The target is PTS sugar transporter subunit IIB from Naasia.

Target sequence: MARVLIVCVAGVSGTFLARRIRALDAELQPVVVPLDSVPEEAAHCDAVLVAPQLAERLDSVRILVGEAPVGLLPPTAFGADGASAAVAQARELLAAASYRGTPIPETKE

Starting binder: SNEIDEVLDQIEEAIKQVKDPIKRREFKRTLRGFRKEAALLRRMVEEARKDPKAPEMLETTLELLPYLGENQIEHLEEVKEAIN

Folding the sequences together gives this model.
């Protein structure tokens, strides 16, 4: 199971998204958190999806989570039919983080 | 703009008919969340109107409002199903 943070402003629409994600992909464990809880939750996550209202905070979230990949959700993901795009985005983030054929290129030296 | 409040009021009235106290409490908690979310988004729209440099923030917030409404209607349906 992969733990995916969903960083929301209010949380309720994120809860509906999380339910839909679990229904579409049982290997994903979505966890809805407010921005203020990201420092506490970041150590235990495999990927992060950020609500569109928080786009200007995306760089701050990346700093807080460190190694975990971070993506920005489109507004359409929060609609009744939008969860499949969120699942696809989560899977792409998780695949990039676990890609063993591509070492992190920064530290050869 | 009162259309969101009308749906939320319908949810509140439907919750009164739910007999299971655990479900009633959970539905009320979700309803409170929807009221907070609607109030926050309205405030963000009002602030964006005062700031001429923030048209993208206004557009993003307005784009989200219909999806909030869809989730509220889904919740109303869930509550109605729990009434039996």

However plausible they look, all the structures and binding effects here are computed, and none is measured.

True or false: T30I weakens the binder's hold on the target? False; predicted binding barely shifts. T30, on the binder's second helix, only grazes the target's V12 and F16. Isoleucine settles against F16, while the binder's E37 and L40 pick up contacts with target V12 and A10, respectively. The extra touching brings no clear gain, so the starting design remains the parent, the best design so far.

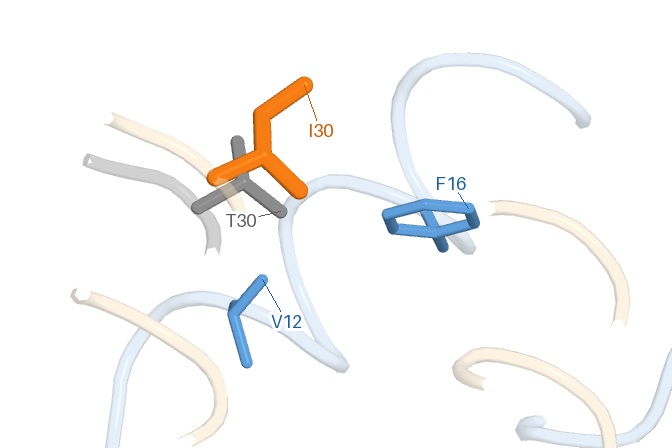
T30I beside target V12 and F16, with the old side chain gray, the new one orange and the target's residues blue. Here and below, any dashes link polar atoms that lie close in one sampled model; the text counts only contacts that most of the models share.

Would you expect E37D to damage binding? It does; modelled binding suffers. The binder's E37, also on helix 2, rests against target A10 and hydrogen bonds to both the backbone and side chain of S13. Aspartate keeps the charge and the A10 contact but loses those bonds, probably because it falls one carbon short.

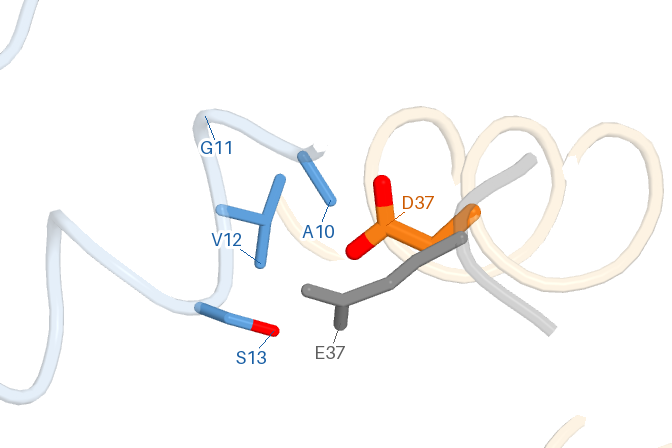
E37D with target A10, G11, V12 and S13.

What verdict would you give E37A? Strongly unfavourable; predicted binding drops steeply. Alanine has nothing to replace the carboxylate that bonds to target S13, and the binder can no longer be placed reliably on the target. That suggests the glutamate helps anchor the whole complex.

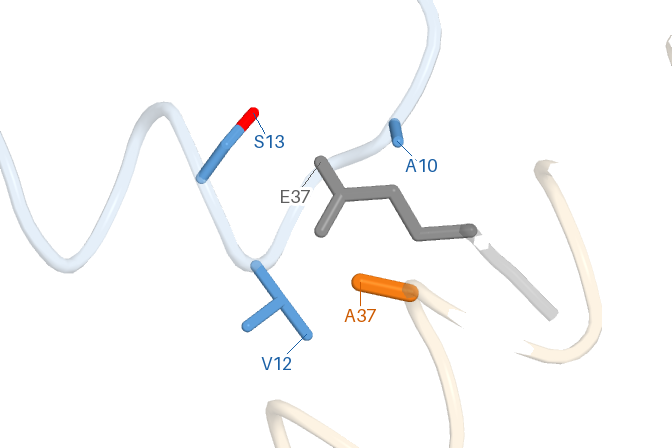
E37A with target A10, V12 and S13.

Is it true that N71R makes a weaker binder? True, and much weaker in the prediction. On the binder's third helix, N71 lies against target F16 and hydrogen bonds to S13, R20 and the backbone of F78. With arginine, no dependable bound arrangement emerges. It is probably too long for this spot, and it would bring a positive charge close to the target's R20.

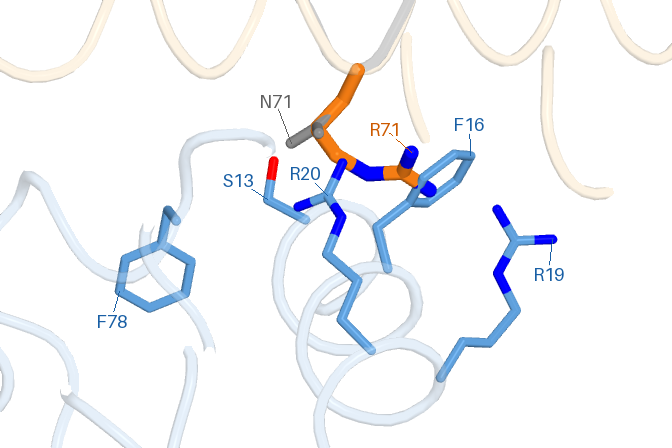
N71R laid onto the parent's pose, with target S13, F16, R19, R20 and F78.

Does E37P harm binding? It does; computed binding suffers badly. Proline cannot make the glutamate's bonds to target S13, and how the binder sits becomes uncertain. Proline may also distort helix 2, although alanine has already shown that a helix-friendly replacement can be very costly too.

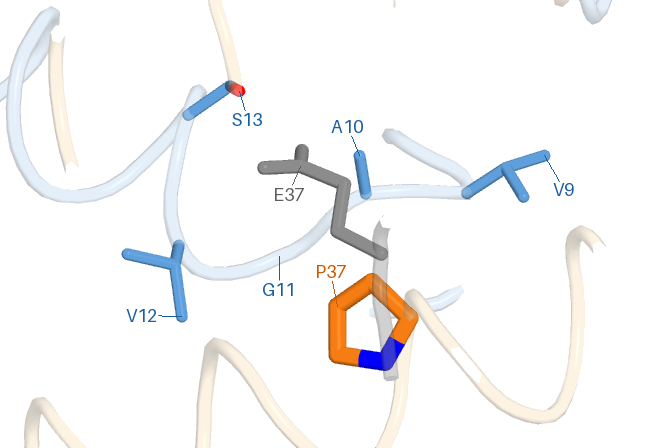
E37P with the target's stretch from V9 to S13.

How would you rate E70F? Very unfavourable; predicted binding falls sharply. The binder's E70, on helix 3, hydrogen bonds to the backbone of A80 in a target loop. A phenylalanine side chain cannot do that, and the variant has no trustworthy position on the target. The lost bond, the bulky ring or both could be responsible.

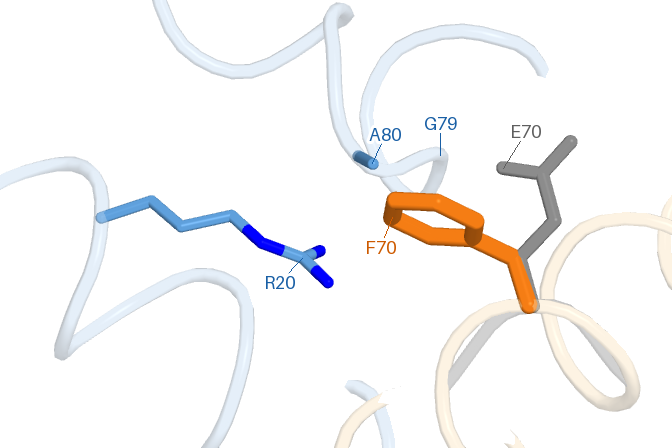
E70F superimposed on the parent's pose, with target R20, G79 and A80.

True or false: E74S loosens binding? True; the model makes it weaker. The binder's E74 reaches from helix 3 to lie against target F16 and form salt bridges with R19 and R20. Serine merely brushes F16 and engages neither arginine, so it appears too short to span the gap.

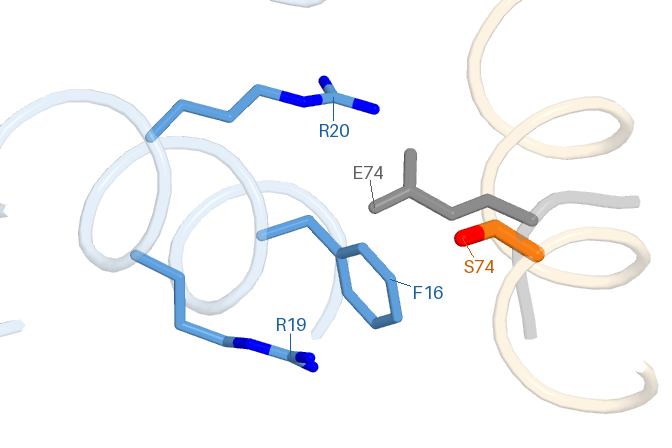
E74S with target F16, R19 and R20.

Would you judge E74Q damaging? It isn't; predicted binding improves. Glutamine gives up the salt bridges but stays against target F16 and hydrogen bonds to R20, while the binder's E37 gains a contact with target V12. Read alongside serine, this suggests that position 74 needs length and a polar tip more than a negative charge. The E74Q design becomes the parent.

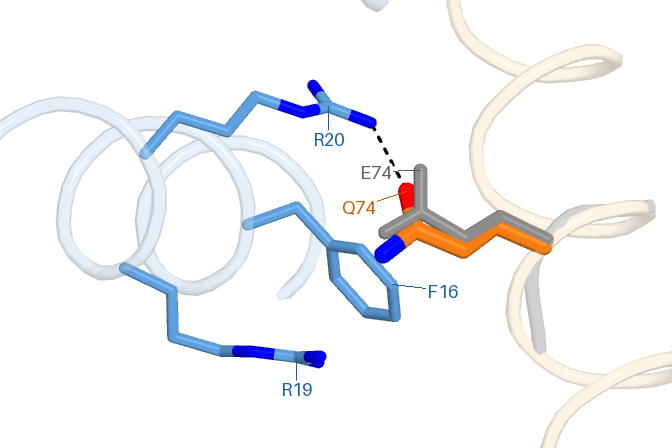
E74Q with target F16, R19 and R20.

What is your verdict on T61L? Strongly unfavourable; modelled binding goes far down. T61, on the binder's third helix, has no consistent contact with the target, yet leucine leaves the bound arrangement in doubt. The contacts do not explain this. Perhaps the larger side chain disturbs how the binder's own helices fit together.

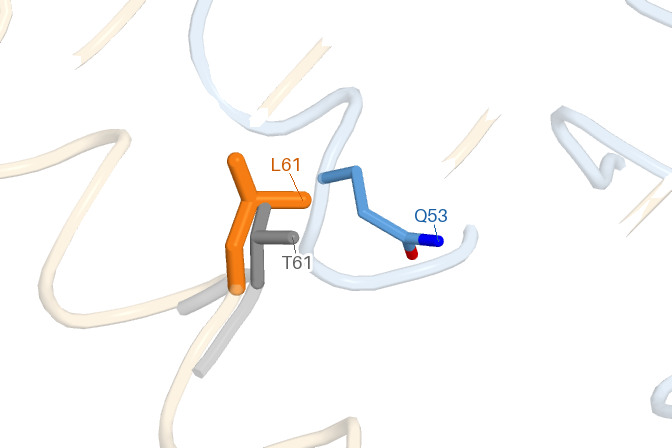
T61L laid onto the parent's pose, with target Q53.

True or false: N71I weakens the interaction? True; predicted binding declines. In this parent, the binder's N71 touches target F16 and hydrogen bonds to S13 and R20. Isoleucine fits against S13, F16 and F78 but bonds to none of them. Nonpolar contact apparently does not repay the loss of those polar links.

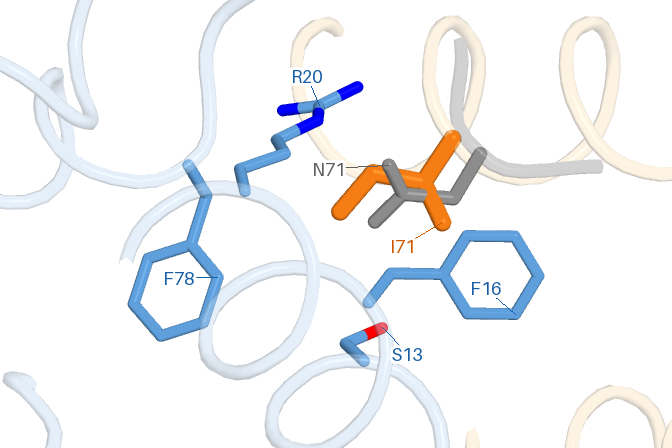
N71I with target S13, F16, R20 and F78.

Do you think M44L hurts binding? It does; computed binding suffers. The binder's M44 extends from helix 2 to the target's loop residue Q53, whereas leucine keeps no lasting contact with the target. Both are hydrophobic, so methionine's longer, unbranched chain is the likely advantage.

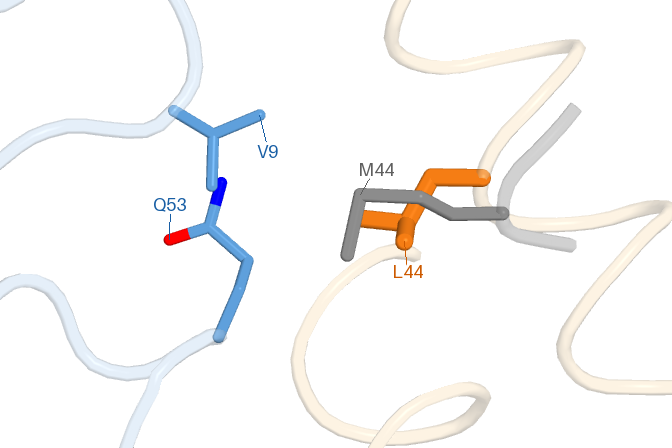
M44L with target V9 and Q53.

How would you judge E70I? Very unfavourable; expected binding drops a long way. Isoleucine's side chain cannot reproduce the glutamate's hydrogen bond to the backbone of target A80, and the binder finds no convincing placement. The trouble with phenylalanine therefore seems to go beyond its ring.

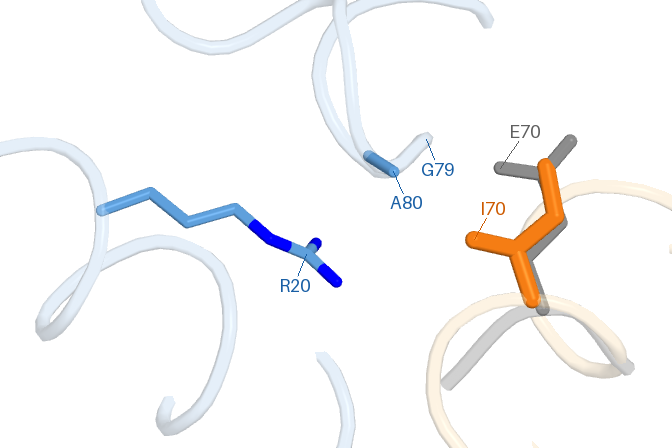
E70I superimposed on the parent's pose, with target R20, G79 and A80.

Is it true that L40M makes a weaker binder? False; predicted binding hardly moves. In this parent, L40 on binder helix 2 only skims target V9 and A10, and methionine makes fuller contact with V9. Either hydrophobic side chain seems adequate here, and the parent keeps its leucine.

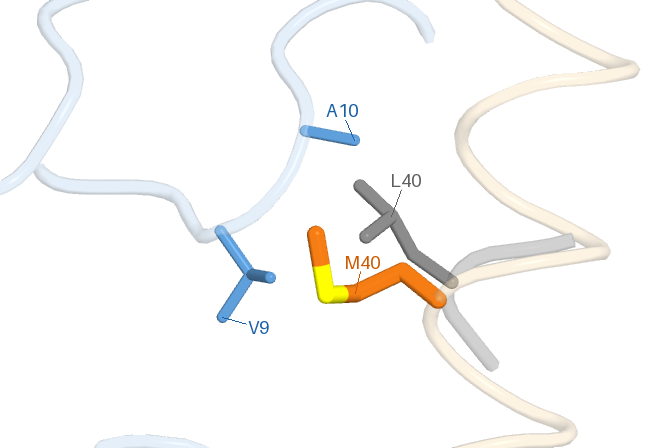
L40M with target V9 and A10.

Does E70M damage binding? It does; modelled binding suffers severely. Methionine is long and flexible like glutamate, but it lacks the carboxylate that can bond to the backbone of target A80, and the complex becomes uncertain. Three differently shaped nonpolar residues now fare alike, which points to a need for polarity or charge.

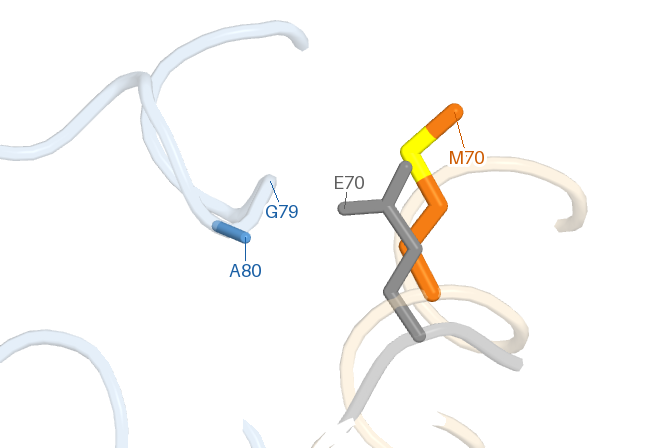
E70M with target G79 and A80.

What verdict would you give Q72A? Highly favourable; predicted binding rises greatly. Neither glutamine nor alanine at this position on binder helix 3 keeps any regular contact with the target. Elsewhere, however, the binder's E37 gains a hydrogen bond to the backbone of target V12, and its M57 comes against target Q53. Alanine favours helices, so it may steady the binder or let its helices settle differently, but that is an inference. This round gives a new parent, carrying E74Q and Q72A.

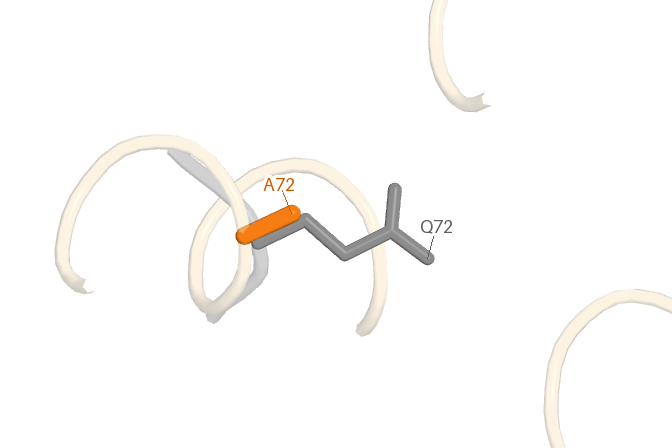
Q72A, with no target residue close enough to be drawn.

True or false: Y67N weakens binding? True; it is predicted to be weaker. The binder's Y67, on helix 3, spreads across target P75, T76, F78 and G79. Asparagine still touches F78 and G79 and hydrogen bonds to the backbone of P75, but it no longer covers P75 and T76. The binder's E37 also loses its bond to the backbone of target V12. A broad ring seems to suit this surface better than a small amide.

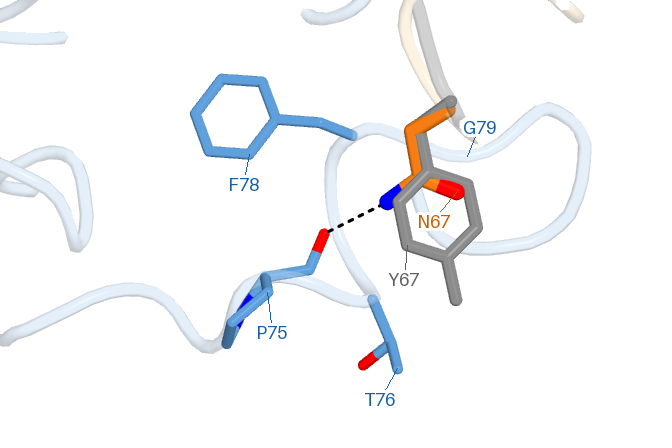
Y67N with target P75, T76, F78 and G79.

Would you expect E63M to do harm? It doesn't; computed binding is stable. From binder helix 3, glutamate and methionine both lean on target P75, suggesting that this contact relies on the side chain's carbons rather than its charge. The change is not carried forward.

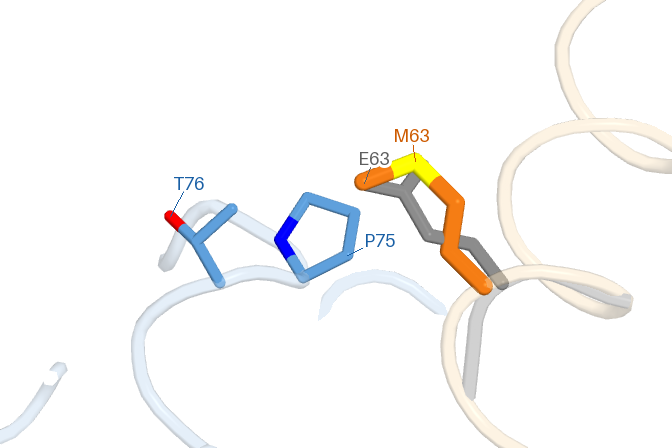
E63M with target P75 and T76.

How would you rate F34V? Strongly unfavourable; predicted binding falls steeply. The binder's F34, on helix 2, presses against both V12 and F16 of the target, while valine reaches only V12. The binder's T30 now meets target F16, but its E37 loses the bond to the backbone of target V12. The large ring probably fills a hydrophobic space that valine cannot.

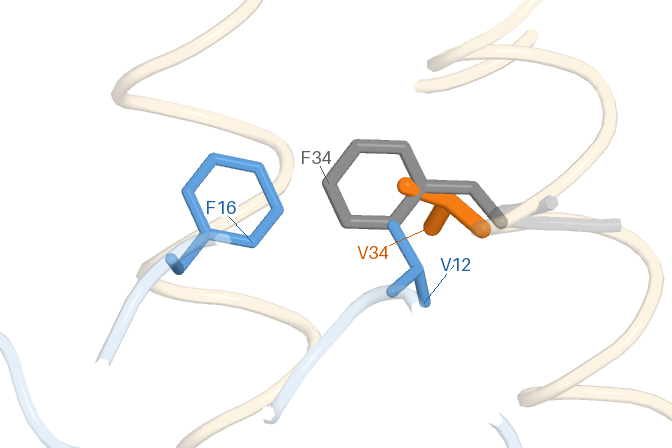
F34V with target V12 and F16.

True or false: E37T makes a weaker binder? True; modelled binding is far weaker. Threonine preserves the glutamate's contacts with target A10 and V12 but makes none of its hydrogen bonds to V12 and S13. The binder's M57 also parts from target Q53. A short polar side chain seems unable to stand in for a carboxylate held at full reach.

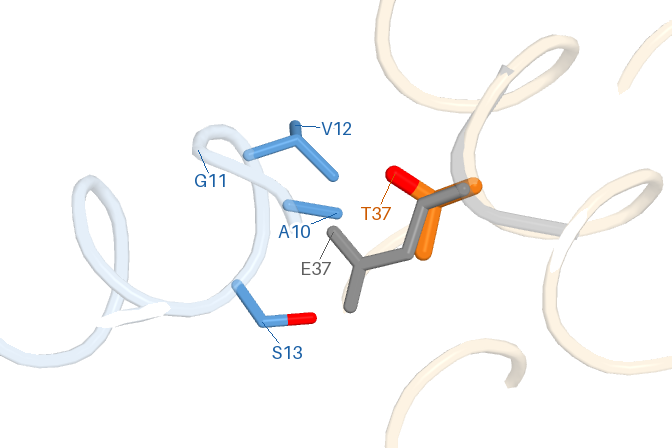
E37T with target A10, G11, V12 and S13.

The best design overall carries Q72A and E74Q. It is predicted to bind far better than the starting design, and its interface is modelled with confidence.

Final binder: SNEIDEVLDQIEEAIKQVKDPIKRREFKRTLRGFRKEAALLRRMVEEARKDPKAPEMLETTLELLPYLGENAIQHLEEVKEAIN

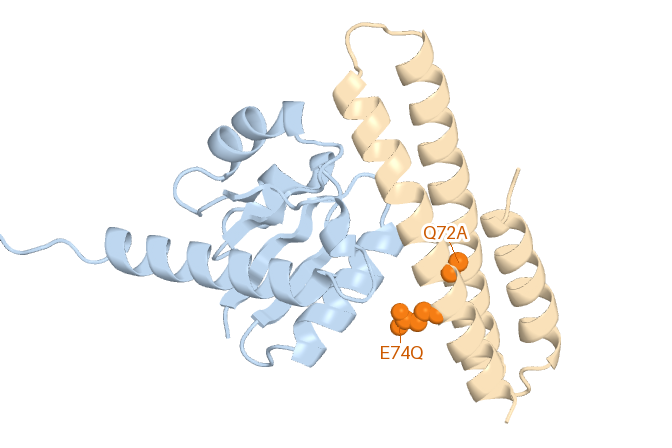
The final complex, with the target pale blue, the binder pale orange and the changed side chains, A72 and Q74, as orange spheres.

So what does this target want from a binder? On binder helix 2, the predictions favour glutamate at 37, long enough to hydrogen bond to target V12 and S13; aspartate, alanine, proline and threonine all do worse. They also favour a large aromatic residue at binder position 34 against target V12 and F16, and methionine's reach at binder position 44 towards target Q53.

On binder helix 3, they favour a broad ring at 67 over the target's surface from P75 to G79. Nearby, the binder's L64 touches target P52, Q53, P75 and F78, though no round tests it. Around target F16 and R20, neutral amides do best among the residues tried, with asparagine at binder position 71 and glutamine at 74. Away from direct contact, the binder does much better with alanine than with glutamine at 72.

The predictions argue against shortening binder residues 34, 37, 67 or 74, and against arginine or isoleucine at 71 and leucine at 61. They also discourage nonpolar replacements for the binder's E70, even though its bond to target A80 is not among the final design's contacts. Binder positions 30, 40 and 63 tolerate the hydrophobic changes tried but gain nothing clear from them, so the predictions favour preserving well-placed hydrogen bonds and aromatic packing over simply adding nonpolar surface.